# Minibinder variants against an RNA-binding S4 domain-containing protein

The target is an RNA-binding S4 domain-containing protein from Pseudomonadota.

Target sequence: MRLDRFLCCARIVKTRGQAQDMAESGHVRIDGRAVNKAATPVRIGCVIAFATPGGYVRALRIAALPVRRGPSEEARACYDELIENARAPAPSVDAASARA

Starting binder: QSELDRAAKEFKEEIHELIKNKLSEKILRETFNELDRIFEEYKRGGLSFLDAQIAMAEAVAYKIKANQ

Structure prediction before any mutation:
Amino acid sequence: MRLDRFLCCARIVKTRGQAQDMAESGHVRIDGRAVNKAATPVRIGCVIAFATPGGYVRALRIAALPVRRGPSEEARACYDELIENARAPAPSVDAASARA
Amino acid sequence: QSELDRAAKEFKEEIHELIKNKLSEKILRETFNELDRIFEEYKRGGLSFLDAQIAMAEAVAYKIKANQ
Repeated sequence: MRLDRFLCCARIVKTRGQAQDMAESGHVRIDGRAVNKAATPVRIGCVIAFATPGGYVRALRIAALPVRRGPSEEARACYDELIENARAPAPSVDAASARA
Repeated sequence: QSELDRAAKEFKEEIHELIKNKLSEKILRETFNELDRIFEEYKRGGLSFLDAQIAMAEAVAYKIKANQ
């Protein structure tokens, strides 16, 4: 299954466009490496790690491949959340863009 | 730099706290050692702050998966 389709159908992101952007960002990690292609294949048992737009870091294991973007309960059945609520403290990003 | 370094260290400790009840003491030590290696790579400039956090989360996730 394509990574971008999984991200959308499992409700990791809201839109297909957001799924494609995340998959191509270079910040999604699968099986010990960063990936940057929306069509990257994913399988049951893959570990996927990424950051949400809100700055939370998540890591999940694929438990099932969704056939559609269904309701939240159906989507949550497709993965086990291995790391949840891991919140990156907001980096200091003030005046120097580095804020630090 | 010191604020980002502090934030990265706090993230490492937060992840450790999330898993301390899920993994054996030996596996926790192995996991913490791996998180330390990732943190040092970030400090050396080999990883961005964001990519270090994602790499740490991935490393922990693998330990959880392997020990389920």

All structures and binding outcomes here are computed predictions, not measurements.

## E14Y/I54Q/Y62N

The E14Y/I54Q/Y62N variant looks, in prediction, like a far worse binder than the starting design, which remains the current lead. Originally, binder E14 hydrogen-bonds to the target's R87 backbone, I54 rests against target H27, R29, A49, F50 and A51, and Y62 hydrogen-bonds to target D31. The variant has no reliable placement, and no single mutation can be blamed.

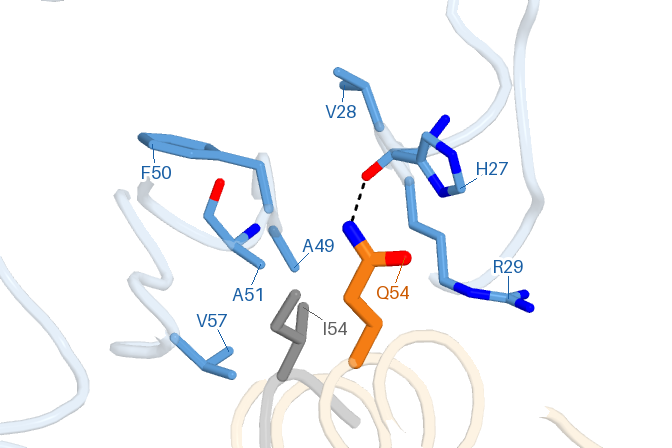
I54Q near target H27, R29 and A49, with the old side chain gray, the new one orange and target residues blue. Here and below, any dashes link polar atoms that lie close in one sampled model; some don't hold up in repeat predictions, and the text doesn't count them.

## L4V/L18K/E58K

Basically, L4V/L18K/E58K pushes predicted binding sharply downward. In the lead, L4 and L18 on helix 1 touch target P91 and A86, respectively, while E58 on helix 3 forms a salt bridge with target R29. Lysine at 58 would plausibly repel that arginine, but the variant's placement is uncertain and the other mutations may contribute.

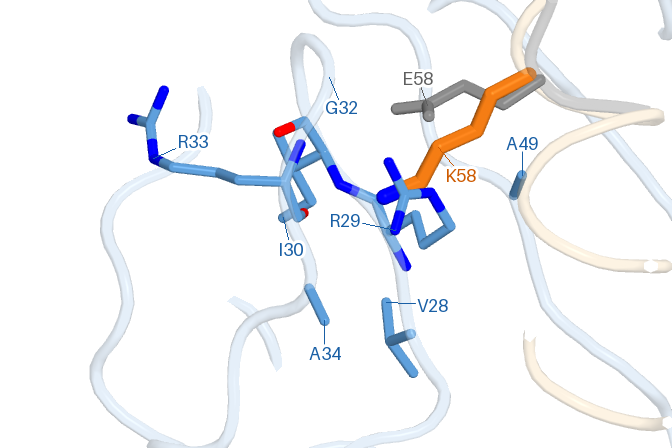
E58K, overlaid on the earlier design's pose, near target R29 and G32.

## I54Y

If I54Y is tested, it is expected to fall far behind the current lead. Binder I54, on helix 3, fits against target H27, R29 and the A49–A51 strand. With tyrosine, no convincing complex emerges, suggesting that the ring is too bulky for this site.

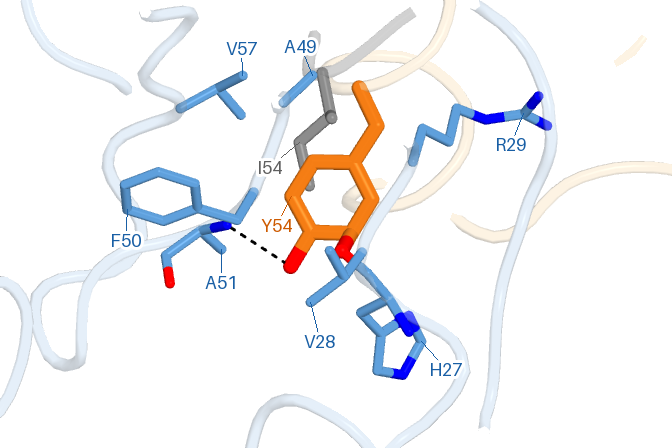
I54Y near target H27, R29, F50 and A51.

## A61L

Following A61L, the binder is predicted to hold the target much less tightly. A61 on helix 3 lies against target L82, whereas the leucine variant cannot be placed reliably. The helix probably approaches too closely here to accommodate a larger side chain.

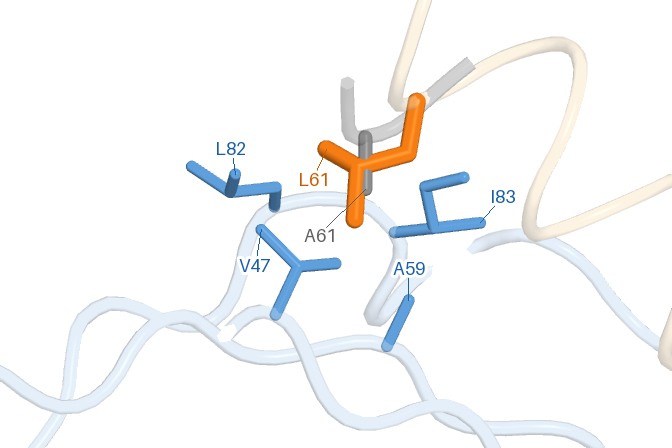
A61L near target V47, L82 and I83.

## E3P/V60A

Next to the current lead, E3P/V60A is predicted to bind far better, and both mutations are carried forward. Binder position 3 makes no lasting target contact either way, and position 60 touches target I83 as valine or alanine. The contacts leave the gain unexplained. Alanine might let helix 3 settle closer, or proline might favor the start of helix 1.

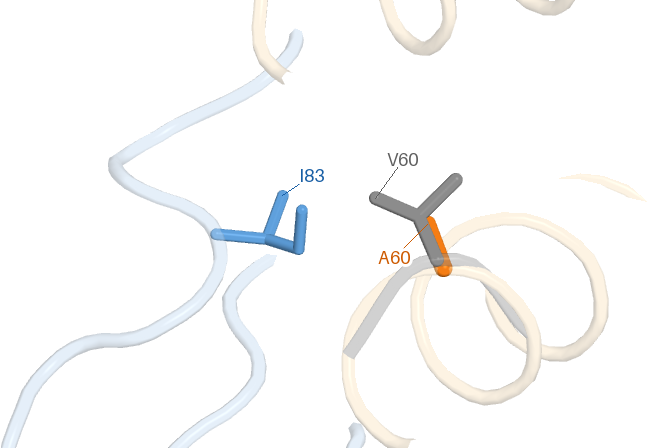
V60A beside target I83.

## Y62L

The Y62L variant looks like a better binder in the prediction and becomes the current lead. Leucine gives up tyrosine's hydrogen bonds to target D31 but still lies against D31 and V47, and binder I54 gains contact with target V57. Nonpolar fit seems to matter more at this helix 3 position than hydrogen bonding.

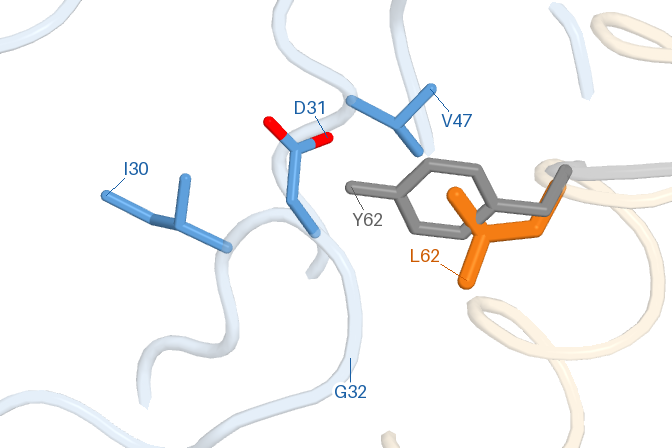
Y62L near target D31 and V47.

## E10Q/E14S

Basically, E10Q/E14S moves predicted binding nowhere, so the lead stays. On helix 1, position 10 keeps its contact with target P89, and position 14 only grazes target R87 before and after. Neither negative charge appears essential.

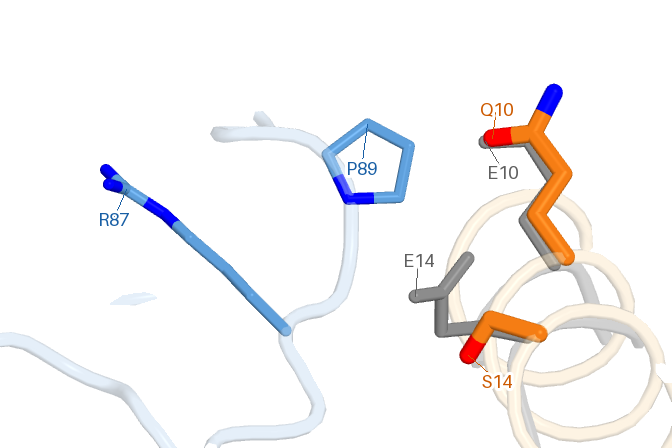
E10Q/E14S near target R87 and P89.

## L4D/F11M

If L4D/F11M is tested, it is expected to trail the current lead. Binder F11 spans target V57, A86, R87 and A88, while methionine retains only V57 and A86. Binder D4 brushes target P91, where L4 has no steady contact. Losing the ring's coverage may explain the decline, despite a hydrogen bond gained between binder E14 and the target's R87 backbone.

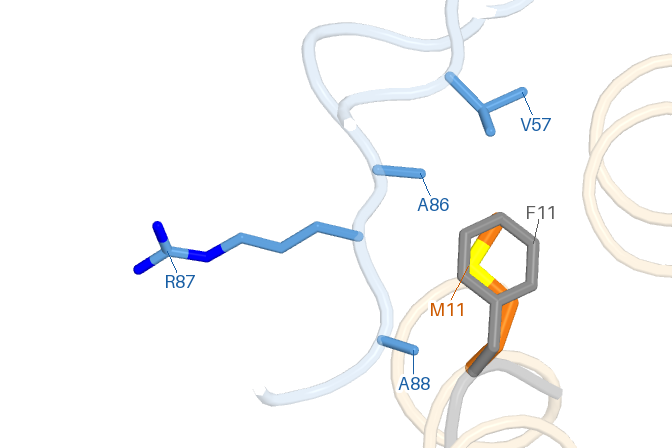
F11M near target V57, A86, R87 and A88.

## L50A/L62Y

Following L50A/L62Y, modelled binding is much weaker than the current lead's. Shortening binder L50 removes its contact with target H27, while Y62 restores the hydrogen bonds to target D31. The reversion undoes an earlier gain, and the size of the drop suggests that L50A costs something too.

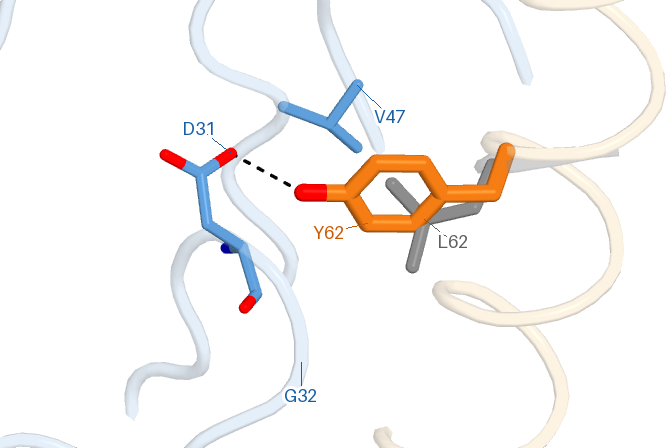
L62Y near target D31, G32 and V47.

## F11N/Q53M

Next to the current lead, F11N/Q53M is predicted to bind worse. Binder N11 only skims target V57, A86 and R87, although M53 settles against target A88 and binder A57 gains target V57. Binder I54 loses V57, and E58 loses its hydrogen bond to the target's I30 backbone. A large nonpolar residue again seems preferable at 11, though neither replacement is tested alone.

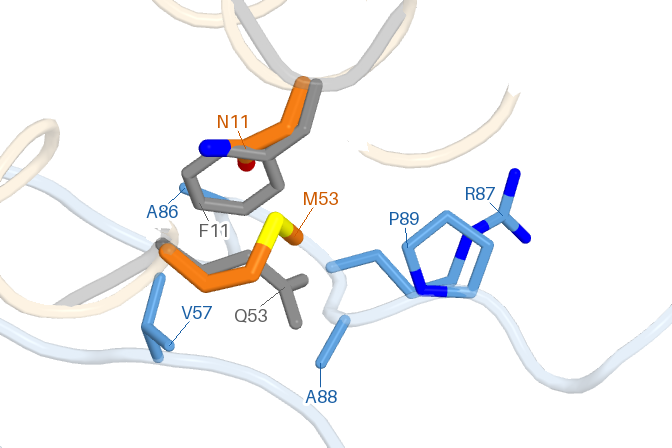
F11N/Q53M near target V57, A86, R87 and A88.

## E14V/H16Y/G45K

The E14V/H16Y/G45K variant looks like a better binder when modelled, and all three mutations enter the current lead. Binder V14 rests on target A86, a nonpolar match, where glutamate only grazes R87. Binder positions 16 and 45 have no steady target contact before or after.

Elsewhere, binder I15 reaches target I83, Y42 hydrogen-bonds to target R29, L50 shifts from target H27 to A51, and F11 loses target V57. The benefit cannot be assigned to one mutation.

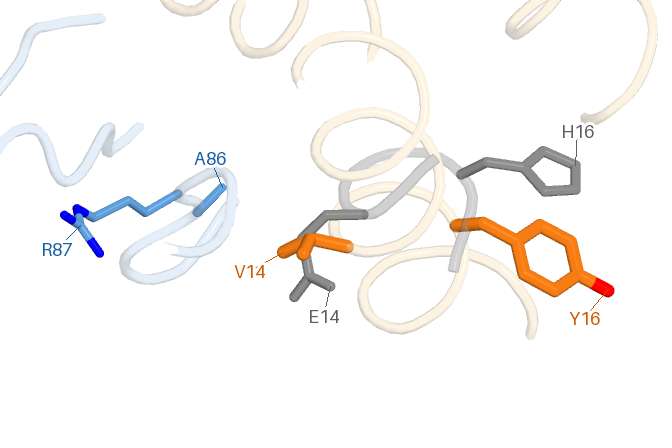
E14V/H16Y, shown with target A86 and R87.

## E10D/I54F

Basically, E10D/I54F drives predicted binding steeply downward. The shorter D10 no longer reaches target P89, and F54 keeps most of isoleucine's neighbors but loses target A49. Binder I15, L50 and D51 also lose packing against target I83, A51 and H27, respectively. Together with I54Y, this suggests that an aromatic ring at 54 wedges the surfaces apart, though E10D may contribute.

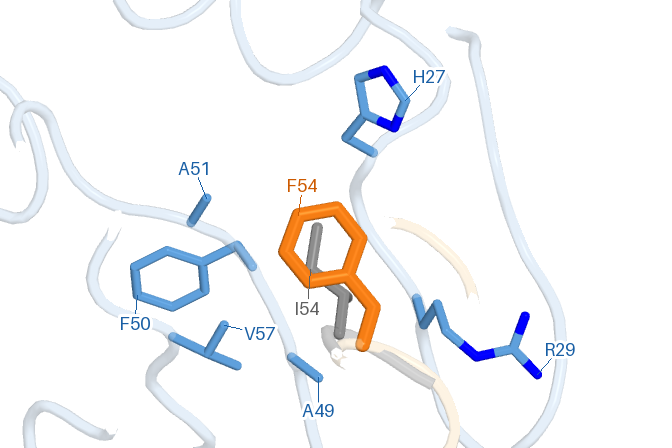
I54F near target H27, A49, A51 and V57.

## K22Y/Q53V

If K22Y/Q53V is tested, it is expected to finish level with the current lead, which stays. Binder Y22 loses lysine's faint contact with target E81 and L82, and position 53 remains marginal beside target V57 and A88. Binder L4 gains target P91 and F11 gains target V57 and P89, without evident benefit.

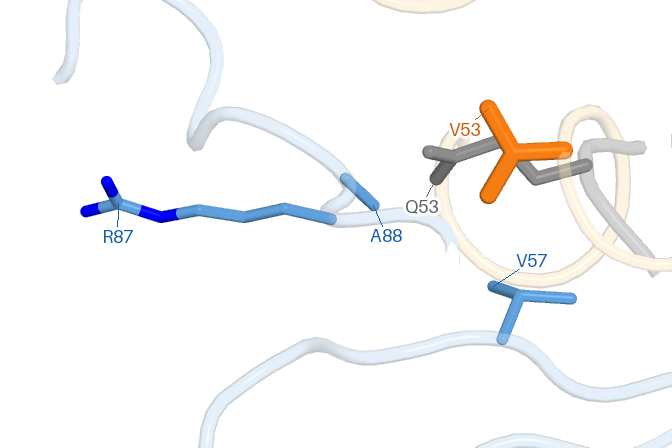
Q53V near target V57, R87 and A88.

## I15V

Following I15V, the binder is predicted to hold the target about as tightly as before, and the lead keeps I15. On helix 1, isoleucine sits against target I83, whereas the shorter valine only brushes I83 and A86. Close packing here appears dispensable.

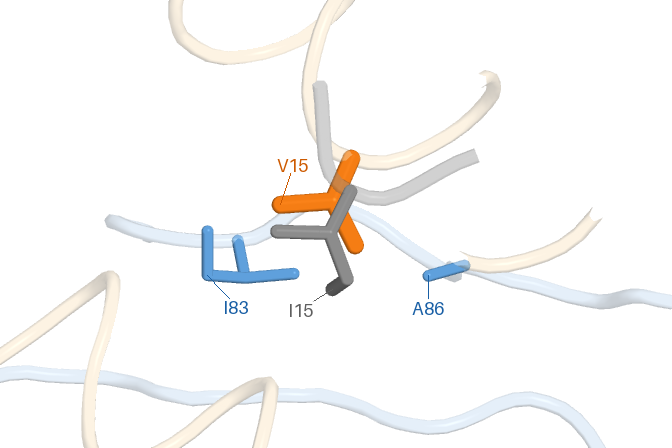
I15V near target I83 and A86.

## D5E/D51L

Next to the current lead, D5E/D51L is predicted to bind about equally well and is not kept. Binder position 5 stays off the interface. L51 still touches target H27 but cannot form aspartate's hydrogen bond, and binder I15 loses target I83. Packing against H27 may be enough at 51.

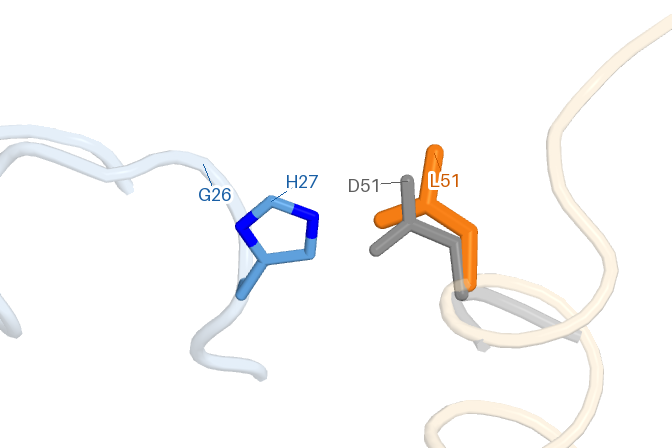
D51L near target G26 and H27.

## V14T

The V14T variant looks like neither a better nor a worse binder in prediction, so V14 stays. Threonine has a similar branched shape and preserves the contact with target A86, while binder L18 gains target E84. The site apparently tolerates a hydroxyl.

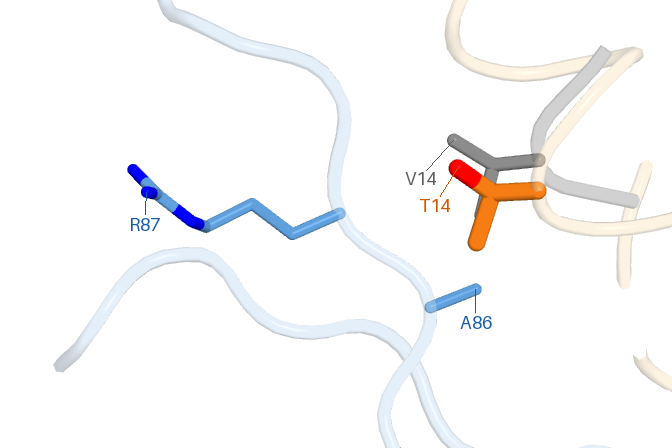
V14T near target A86 and R87.

## E58D

Basically, E58D leaves predicted binding about where it is, and the lead keeps E58. Aspartate retains the salt bridge to target R29 and the hydrogen bond to the G32 backbone, but loses those to the I30 and D31 backbones. Binder K65 gains a salt bridge with target D31, which may compensate. Charge seems to matter more than length at 58.

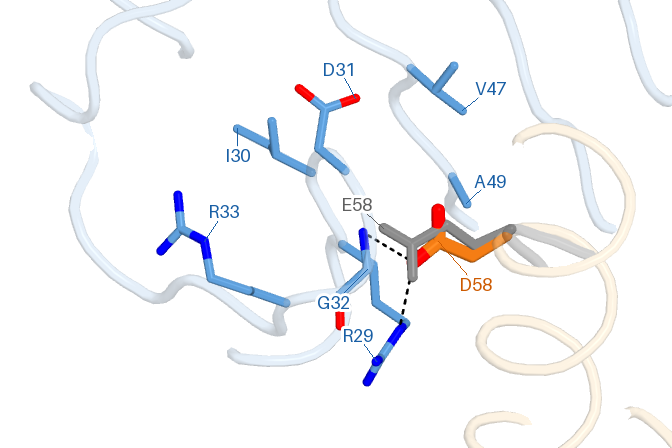
E58D near target R29, I30, D31 and G32.

## E3P/E14V/H16Y/G45K/V60A/Y62L

The best design overall carries these six mutations. It is predicted to bind far better than the start, with a confidently modelled interface.

Final sequence: QSPLDRAAKEFKEVIYELIKNKLSEKILRETFNELDRIFEEYKRKGLSFLDAQIAMAEAAALKIKANQ

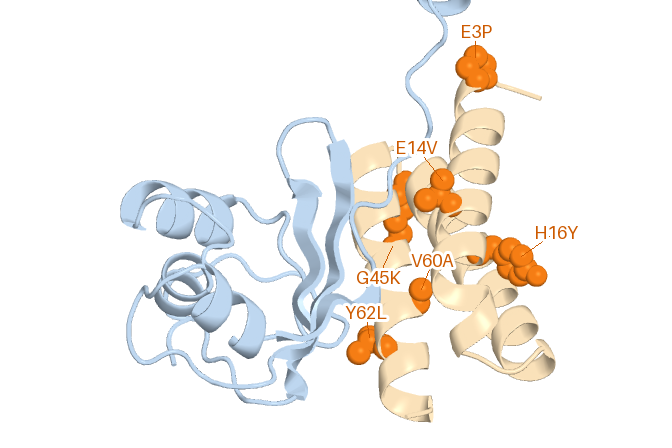
The final complex, with the target pale blue, the binder pale orange and side chains that differ from the start as orange spheres.

## What this target wants from a binder

The predictions favor a closely fitting helix 3. Binder position 54 suits isoleucine against target H27, R29 and A49–A51. Alanine suits 61, beside target L82, and possibly 60, although that change comes paired with E3P. Leucine is preferred to tyrosine at 62, against target D31 and V47, and either acidic residue serves at 58, opposite target R29.

On helix 1, they favor phenylalanine at 11 and accept valine or threonine at 14, against the target loop around A86. Binder positions 15, 51 and 53 appear more forgiving.

The predictions argue against aromatic rings at 54 and added bulk at 61. Less certainly, because other mutations accompany them, they also disfavor glutamine at 54, lysine at 58, alanine at 50 and loss of the ring at 11.